# An antibody on a DUF4911 domain-containing protein: lessons from the interface

The target is a bacterial DUF4911 domain-containing protein.

Target sequence: MEKTKRFIMSREGIGFFKAILESYEEVALLTVLDGKRGDIQVIFPVCFEETVDGIIADMARFGIAFQEVADV

Starting antibody, heavy then light variable domain, each numbered sequentially from 1: VH: QVQLQQSRAELARPGASVKMSCKASGYTEVSYFYQWVKQRPGQALEWIGYIETSKDYTKNNQKFKDKATLTADKSSSTAYMQLSSLTSDDSAVYYCARSEDIQLYWGQGTTLTVSS VL: DIVLTQSPAILSVTPGDSVSLSCRASQSVDVEVHWYQQRSHESPRLLITYGAFSRSGIPSRFSGNGSGTDFTLNINSVETEDFGMYFCQQHGDDPDTFGGGTKLEIK

Predicted starting complex, target first:
């Protein structure tokens, strides 16, 4: 079973997030929904939710801004 | 550009408590992480923990769970760290750091000396 | 706690030399390593994030690589302003930990 999280991020932040997620073998997939708005979706297996949440919190405390938005 | 001003050097006696401050200016975001580290002379940095001010959430290194209490005041853009039950091992420089715009900004450090 | 072992403890070099500083983790931290410079009597300065990503304003002579347990900070053509302490930090496992540092000093 998979979960989805949706965010608004700056262009630079998206680049960092994508690079970091790619460093973790197959933990999550980042898809850009609207590049102009910085609208992205992160899809991951439920078993990796703790890892994904940890990556998000870690990035935020080192300055990568996230605005989580409702998926619907 | 964020600037962090930490409180002045402290001299304290064993068993006392001190509360240090870290004031931010020039910020543009409402959600902030303030991290605190300890550095004894000639030693590595030790991570104490952080506070996320938008959620009033703190996470401490377990080593400092009963030593350090992290708080913040959003209205004054100031983070605080209280150290309790002081011993000579608490003598160190304490740094705060705040993240913004894919940057990590550091305060100038507060020196604590604990002596009898 | 994850132990970070930095080597060498001291590097004595002449300005213009190129050097590599090692940080080895006791277990995998994936890419969760940051590198800091701390000049004497100054606050730490973040140089490299996530093993390889330079922060804005960091001179291009600084670069990082590595993942898992072995991480390297490279300084190409050391300048006189580069002398000081260099620390690695892992933030891939709770709690964050720092290495003991490498002192870069003039030969």
């Amino acid at each position: 079973m998979e979960k989805t999280k949706r965010f608004i991020m700056s262009r630079e932040g998206i680049g960092f997030f994508k690079a970091i997620l790619e460093s973790y073998e197959e933990v999550a997939l980042l898809t850009v929904l609207d590049g102009k708005r910085g609208d992205i979706q992160v899809i991951f297996p439920v078993c990796f939710e703790e890892t994904v949440d940890g990556i998000i919190a870690d990035m935020a405390r080192f300055g990568i801004a996230f605005q989580e938005v409702a998926d619907v | 550009q964020v600037q962090l001003q930490q409180s002045r050097a402290e001299l304290a006696r064993p068993g006392a408590s001190v509360k240090m401050s870290c004031k931010a200016s020039g910020y543009t975001e409402v959600s902030y992480f303030y991290q605190w580290v300890k550095q004894r002379p000639g030693q590595a940095l030790e991570w104490i923990g952080y506070i996320e001010t938008s959620k009033d959430y703190t996470k401490n290194n377990q080593k400092f769970k009963d030593k350090a209490t992290l708080t913040a005041d959003k209205s004054s853009s100031t983070a605080y760290m209280q150290l309790s039950s002081l011993t000579s091992d608490d003598s160190a420089v304490y740094y705060c750091a705040r993240s913004e715009d894919i940057q990590l900004y550091w305060g100038q450090g507060t020196t604590l000396t604990v002596s009898s | 706690d994850i132990v970070l072992t930095q080597s060498p403890a001291i590097l004595s070099v002449t300005p213009g030399d190129s050097v590599s500083l090692s940080c080895r983790a006791s277990q995998s931290v994936d890419v969760e390593v940051h590198w800091y410079q701390q000049r004497s009597h100054e606050s730490p300065r973040l140089l490299i994030t996530y093993g390889a990503f330079s922060r804005s304003g960091i001179p291009s002579r600084f670069s990082g690589n590595g993942s898992g347990t072995d991480f390297t900070l490279n300084i190409n053509s050391v300048e006189t302003e580069d002398f000081g302490m260099y620390f690695c930090q892992q933030h891939g496992d709770d709690p964050d930990t720092f290495g003991g540092g490498t002192k870069l000093e003039i030969k």

Every structure and every effect on binding described here is computed by a structure prediction model that judges the interface; none is measured.

## CDR-H3, CDR-H1 and their light-chain partners

The first variant carries two substitutions, heavy-chain I102→V and light-chain E32→T. Together they appear to impair predicted binding to the target, so the starting antibody remains the best design so far. Heavy-chain I102 sits in CDR-H3, where it packs against target E12 and I64 while its backbone hydrogen-bonds to the backbone of target G63. Light-chain E32, in CDR-L1, hydrogen-bonds to target Y24 but also lies near target D58, which has the same negative charge. Valine is a smaller greasy side chain than isoleucine and may fill the contact less well. The variant's predicted pose is too uncertain to show new contacts, and the pair cannot be separated.

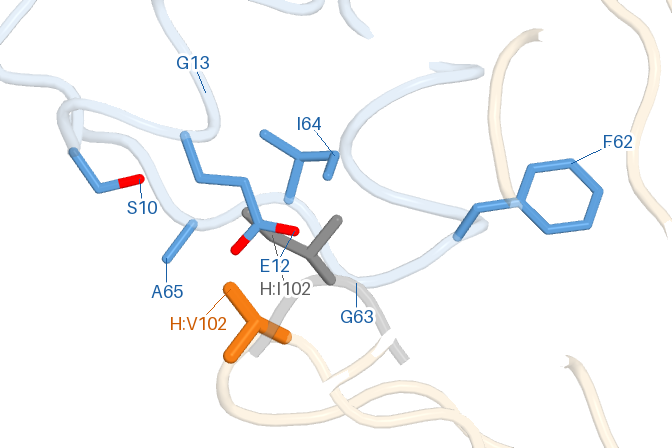
Heavy-chain I102→V, with the old side chain in gray, the new one in orange and target residues including E12, G63 and I64 in blue. The close-ups each come from a single predicted structure, whose polar contacts are dashed; some don't hold up in repeat predictions, and the text doesn't count them.

The next variant pairs heavy-chain S99→D with light-chain D96→S. Interaction with the target is predicted to be strongly disfavoured, and the starting antibody is kept. In that antibody, the S99 side chain hydrogen-bonds to the backbone of target A60 and the residue packs on target F62. Light-chain D96, in CDR-L3, forms a salt bridge with target R61. Serine at 96 has no charge with which to keep that salt bridge, a likely part of the loss. The new pose is not dependable, though, and the share owed to each substitution is unknown.

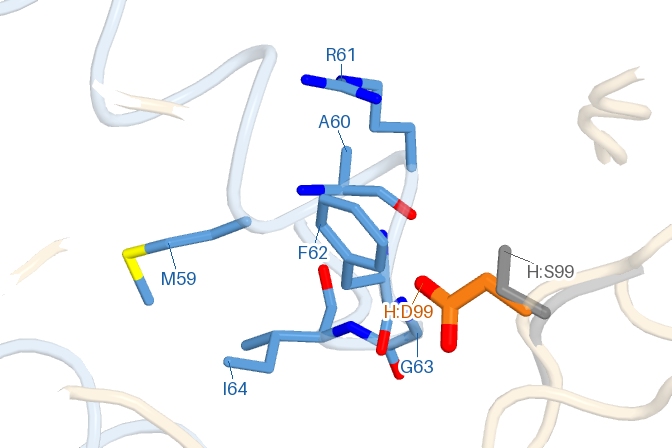
Heavy-chain S99→D laid onto the earlier design's pose, with target residues including A60, R61 and F62.

Heavy-chain Q35→I and light-chain F53→L come next. Swapped into the best design so far, this pair is predicted to impair binding to the target, and it is not carried forward. Q35, in CDR-H1, packs on target R61 and hydrogen-bonds to both its side chain and its backbone. Isoleucine has no polar side-chain group to make those bonds. Light-chain F53, in CDR-L2, packs on target F16 and A19; leucine is still greasy but lacks the aromatic ring. Either change could matter, and the model gives no reliable view of the replacements.

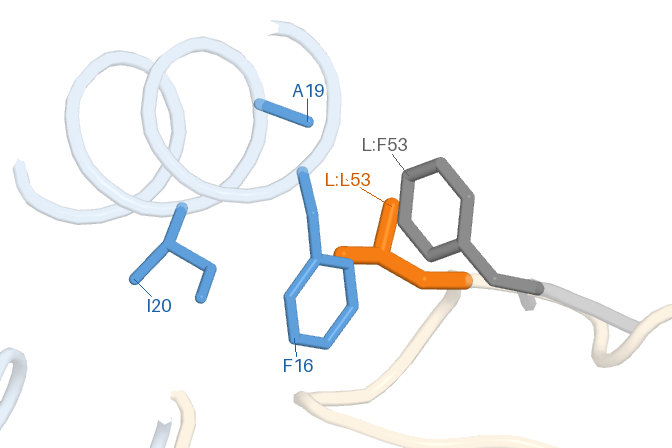
Light-chain F53→L beside target residues F16, A19 and I20.

A single substitution, heavy-chain S99→Q, returns to CDR-H3. The model predicts that it greatly weakens the interface with the target, so the starting antibody stays in place. Here the loss belongs to position 99 alone. Glutamine is polar like serine but considerably larger, which suggests that space beside target A60 and F62 is limited. That reading also fits the S99→D variant, though its second substitution prevents a clean comparison. With no trustworthy new pose, a clash remains an inference.

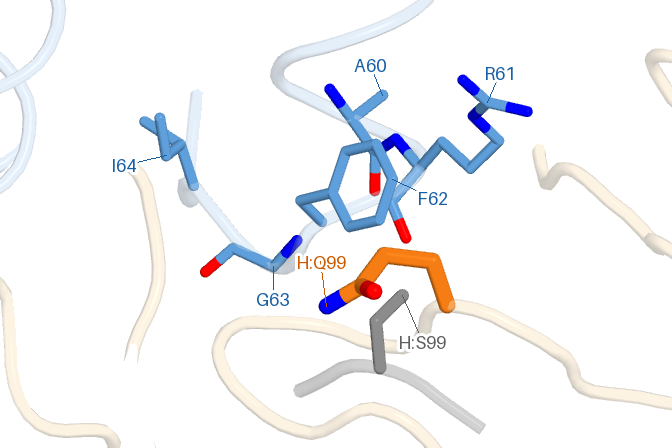
Heavy-chain S99→Q near target residues including A60, R61 and F62.

## The CDR-H3 tip and the centre of CDR-L2

Heavy-chain D101→N keeps the side chain's size almost unchanged while removing its negative charge. Under this substitution, the predicted affinity of the binder stays about where it was, and D101 is retained. The aspartate has only a slight contact with target G63; the asparagine lies lightly against G63 and A65. With so little contact either way, the charge at this position probably contributes little in this design.

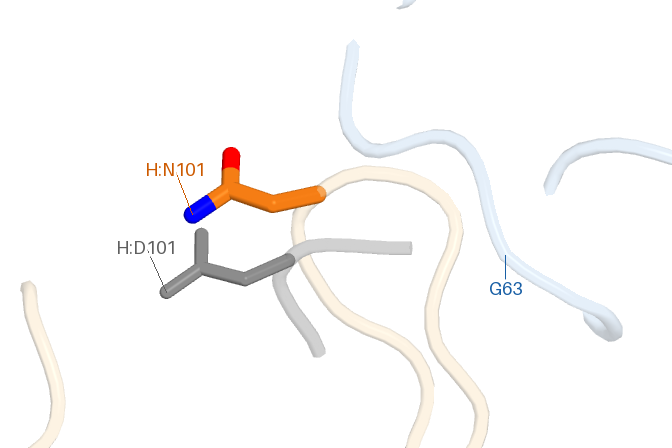
Heavy-chain D101→N, with target residue G63 drawn.

Light-chain Y50→I changes a residue at the start of CDR-L2. It appears to impair predicted binding to the target severely, and Y50 stays. The tyrosine does two jobs: it packs on target I20 and M59, and it hydrogen-bonds to target D58. Isoleucine can offer a greasy surface but cannot make the side-chain hydrogen bond, and it has no aromatic ring. Losing the polar partner for D58 is a reasonable explanation, although the replacement's position is not predicted with confidence.

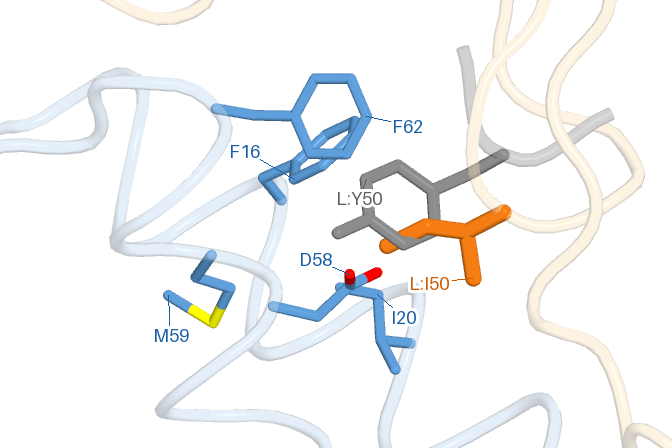
Light-chain Y50→I among target residues including I20, D58 and M59.

Three heavy-chain substitutions follow in one variant: F33→L, S99→D and I102→P. With all three, interaction with the target is predicted to be strongly disfavoured, and the starting antibody is still the best design so far. F33 packs on target A60 and R61, S99 meets A60 and F62, and I102 combines side-chain packing with a backbone hydrogen bond to G63. Proline has no backbone N–H and restricts the shape of a loop, so I102→P may disturb CDR-H3. The blame cannot be divided among the three, and the uncertain pose adds no evidence.

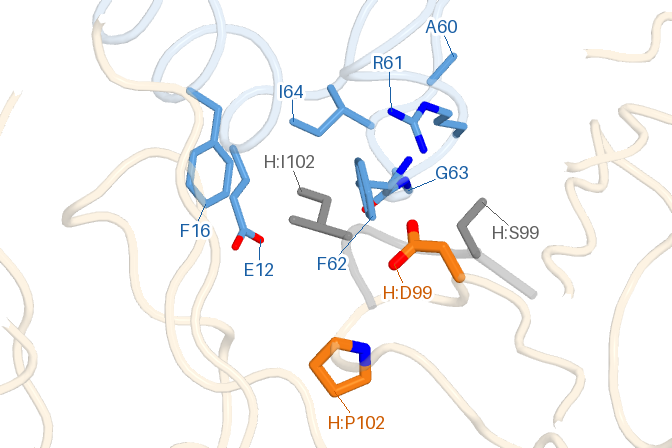
Heavy-chain S99→D and I102→P laid onto the earlier design's pose, with target residues including E12, A60, F62 and I64.

## CDR-L1 and the far end of CDR-H3

Light-chain E32→R reverses a charge in CDR-L1. Swapped into the best design so far, it is predicted to boost binding to the target, and R32 is carried forward. The old glutamate hydrogen-bonds to and packs on target Y24, but sits near the like-charged target D58. The arginine keeps the hydrogen bond to Y24 and removes that unfavourable pairing of negative charges, the likeliest reason for the gain. Nearby, light-chain V31 now packs on target I20, and light-chain Y50 reaches target I64.

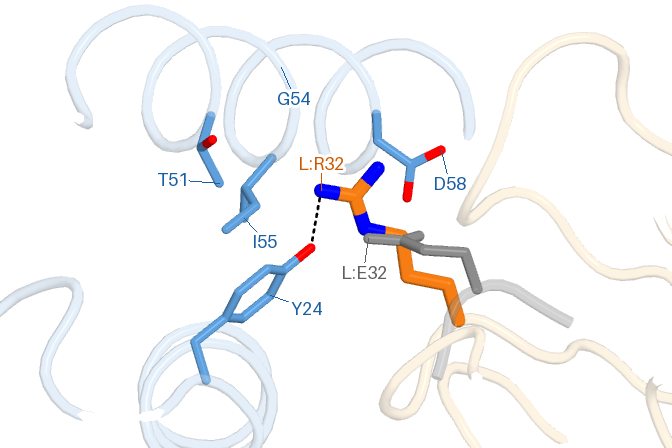
Light-chain E32→R near target residues including Y24 and D58.

Heavy-chain L104→K places a positive charge near the end of CDR-H3. The model predicts that it weakens the interface with the target, so L104 is restored. The leucine makes only slight contact with target R61 and F62, and the lysine makes no lasting contact with the target. A positive side chain is poorly suited to a site near positively charged R61. Elsewhere, heavy-chain Q35 loses its hydrogen bond to the R61 backbone, while the backbone hydrogen bonds of CDR-H3 shift between F62 and G63.

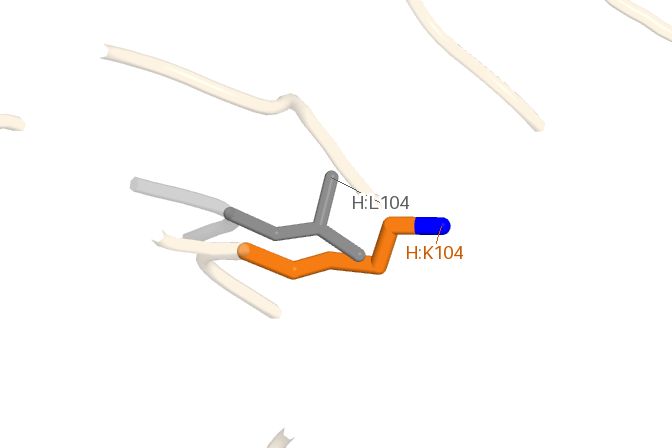
Heavy-chain L104→K, with the old binder laid onto the new pose and no target residue close enough to be drawn.

## Both chains around the target's helices

The next variant joins heavy-chain D101→E to light-chain V31→R and H91→F. Under these three substitutions, the predicted affinity of the binder moves upward, and all three are carried forward. E101 hydrogen-bonds through its side chain to target S10 and to the backbone of target A65, while its own backbone bonds to those of F62 and G63. R31 hydrogen-bonds to target S23, including its backbone, and packs on Y24. F91 packs on target R61, whereas the histidine had bonded to D58 and packed on D58 and F62. Glutamate's extra length may help it reach S10, but the gain belongs to the trio: no single member is isolated. It also comes despite the loss of Q35's hydrogen bonds to R61.

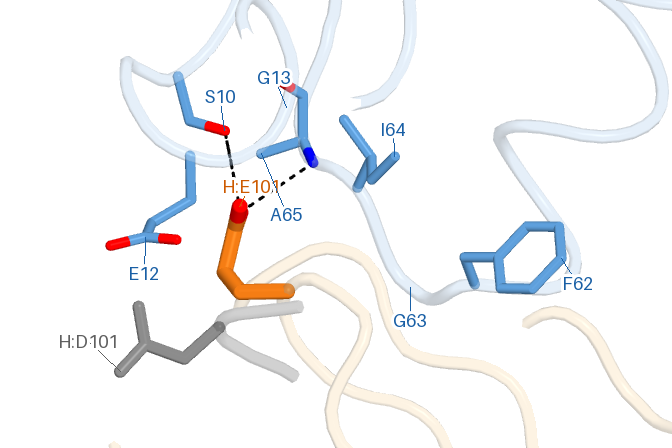
Heavy-chain D101→E, with the old binder laid onto the new pose and target residues including S10, G63 and A65.

Light-chain F53→L is now combined with F91→H, which puts back the earlier histidine. The pair appears to impair predicted binding to the target severely, and both phenylalanines stay. L53 still packs on target F16, A19 and I20, but no longer on S23. H91 regains a hydrogen bond to target D58 and gives up packing on R61. Replacing two aromatic side chains with less greasy or smaller ones is a plausible cause. The E101 side chain also loses its bonds to S10 and A65, so the damage may extend beyond the two altered positions.

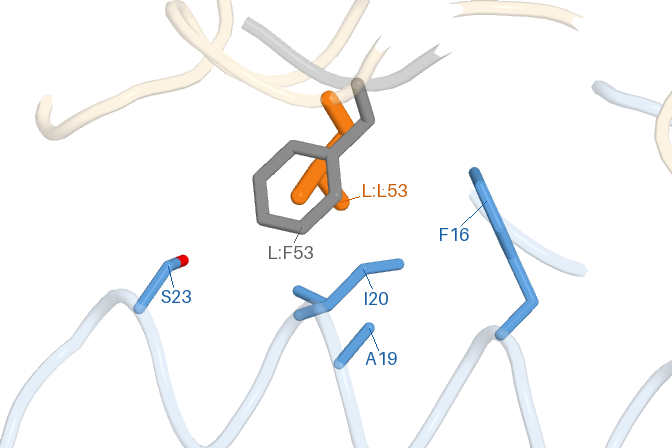
Light-chain F53→L beside target residues F16, A19, I20 and S23.

Heavy-chain I102→L rearranges a greasy side chain without changing its size much. Interaction with the target is predicted to be essentially unaffected, and I102 is kept. Leucine holds on to target F16 and I64, gains F62 and loses E12, while the backbone hydrogen bond to F62 persists. The similar greasiness of the two residues fits this near-tie. Other contacts also trade places: Q35 regains a hydrogen bond to R61, but S99 loses one to the R61 backbone.

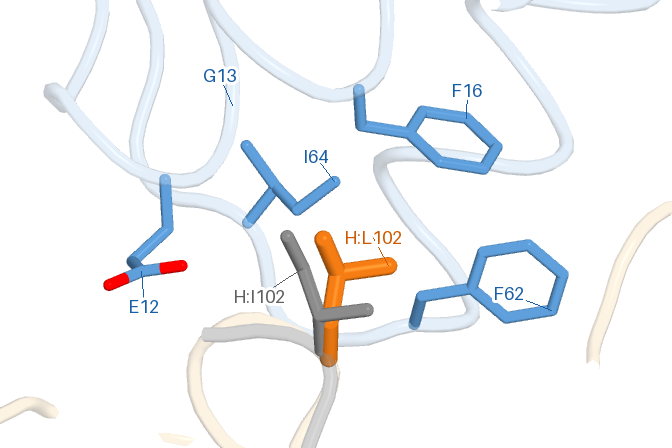
Heavy-chain I102→L among target residues including E12, F16, F62 and I64.

## CDR-L2 and the CDR-H3 tip together

Light-chain A52→F puts a large aromatic ring where a small side chain had no lasting contact. Swapped into the best design so far, it is predicted to boost binding to the target, and F52 is carried forward. The ring packs on target A19, I20 and S23. Added greasy contact is the natural explanation, since this is the only substitution. Neighbouring F53 shifts from I20 to F16, and light-chain R55 packs on target E12.

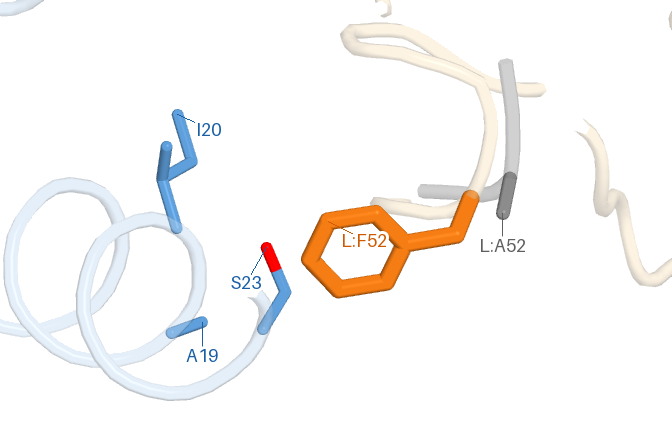
Light-chain A52→F against target residues A19, I20 and S23.

Heavy-chain E101→N shortens the side chain and removes its charge. The model predicts that this leaves the interface with the target about as strong as before, and E101 is retained. Asparagine loses the side-chain hydrogen bonds to S10 and the A65 backbone, yet the backbone bonds to F62 and G63 remain. Those surviving bonds may explain the tolerance. The loss of light-chain R55's salt bridge with target E12 does not produce a clear penalty either.

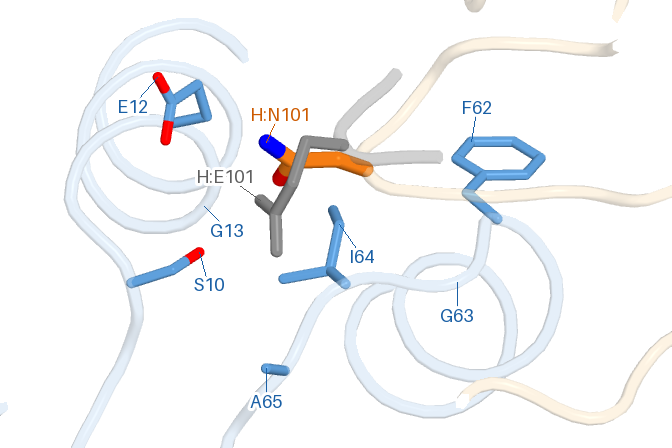
Heavy-chain E101→N with target residues including S10, E12, G63 and A65.

Heavy-chain I102→L returns, this time with light-chain R55→Q. Under the pair, the predicted affinity of the binder moves upward, and both substitutions are carried forward. L102 packs on target E12, F16, F62 and I64, a wider set than I102 reached. Q55 has no lasting contact, so the salt bridge from R55 to E12 is gone. The broader greasy packing may outweigh that loss, but the two effects are not separated.

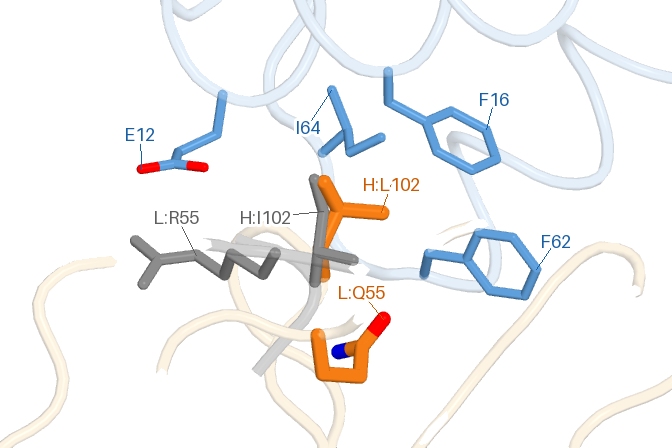
Heavy-chain I102→L and light-chain R55→Q, with target residues E12, F16, F62 and I64.

Heavy-chain E101→N is tried again in this changed setting. It appears to have little effect on predicted binding to the target, and E101 stays. The side chain again gives up S10 and the A65 backbone, and now packs on E12, while the backbone bond to G63 persists. Light-chain R31 also regains a hydrogen bond to S23. The retained backbone bond is again a possible reason for the small effect.

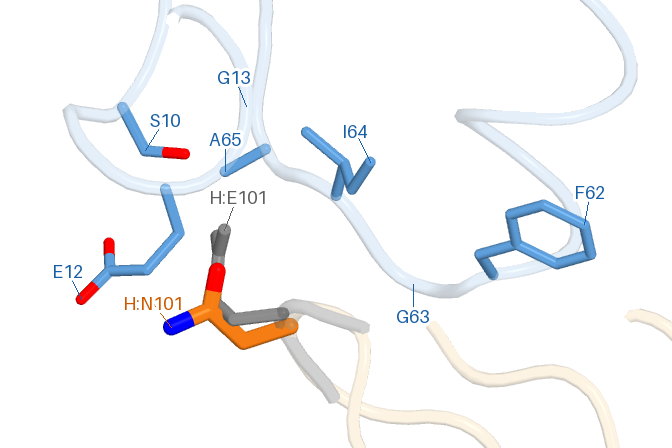
Heavy-chain E101→N in the updated design, with target residues including S10, E12, G63 and A65.

Heavy-chain T53→A and E101→N form the next variant. Interaction with the target is predicted to be largely unaffected, and neither substitution is adopted. Position 53, in CDR-H2, has no lasting target contact before or after, so trimming it offers little to gain or lose. N101 hydrogen-bonds to target E12 and keeps the backbone bond to G63, which may offset the lost contacts with S10 and A65.

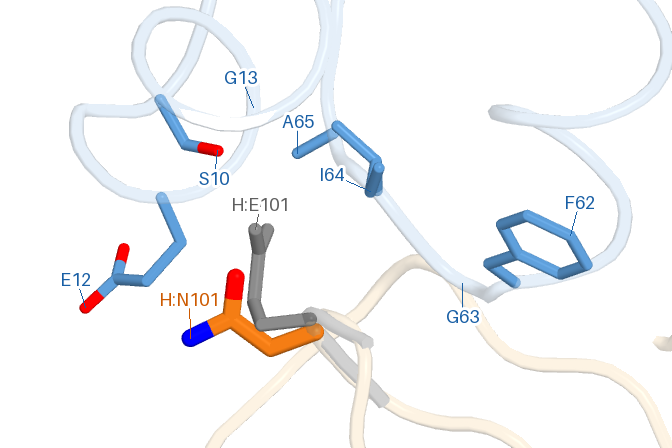
Heavy-chain E101→N from the variant that also carries T53→A, with target residues including S10, E12, G63 and A65.

The best design overall is therefore the one that entered this last comparison, with heavy-chain E101 and L102 and light-chain R31, R32, F52, Q55 and F91. It is predicted to bind far better than the starting antibody.

Final sequence: VH: QVQLQQSRAELARPGASVKMSCKASGYTEVSYFYQWVKQRPGQALEWIGYIETSKDYTKNNQKFKDKATLTADKSSSTAYMQLSSLTSDDSAVYYCARSEELQLYWGQGTTLTVSS VL: DIVLTQSPAILSVTPGDSVSLSCRASQSVDRRVHWYQQRSHESPRLLITYGFFSQSGIPSRFSGNGSGTDFTLNINSVETEDFGMYFCQQFGDDPDTFGGGTKLEIK

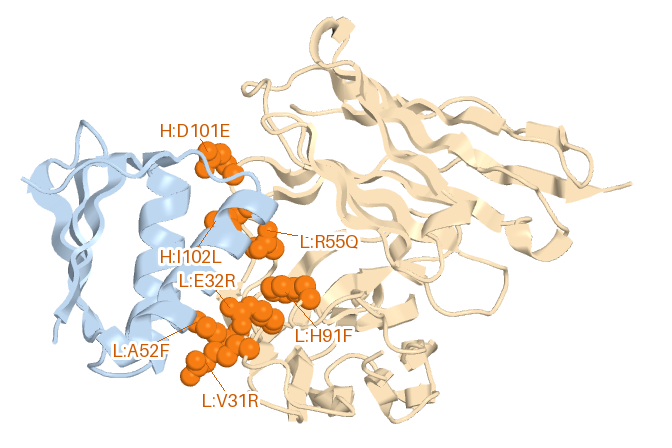
The whole final complex, with the target in pale blue, the binder in pale orange and the side chains that differ from the start as orange spheres.

## What this target wants from a binder

The predictions favor a greasy, aromatic CDR-L2 against the helix bearing F16, A19, I20 and S23. Light-chain F52 has the clearest support. F53 looks worth keeping, although both variants that replace it also change another residue. Beside them, light-chain Y50 should keep both its ring and its hydrogen bond to D58.

Near D58, the predictions favor a positive side chain at light-chain 32 over a negative one. In the final model, R32 forms a salt bridge with D58. Light-chain R31 and F91 belong to a successful combination, but their separate value is unproven.

In CDR-H3, position 99 favors small serine, and bulkier glutamine is a clear choice to avoid. Position 102 suits a large greasy residue: isoleucine and leucine are close when compared directly, while valine and proline appear only in losing combinations. Position 101 is forgiving, with asparagine costing little in any setting tried. Position 104 should not carry lysine.

Target R61 is best met with negative charge or flat packing. Light-chain D96 supplies the salt bridge, and heavy-chain F33 and Y50 pack nearby. Keeping D96 and F33 is prudent rather than proven, because each was changed only alongside other residues.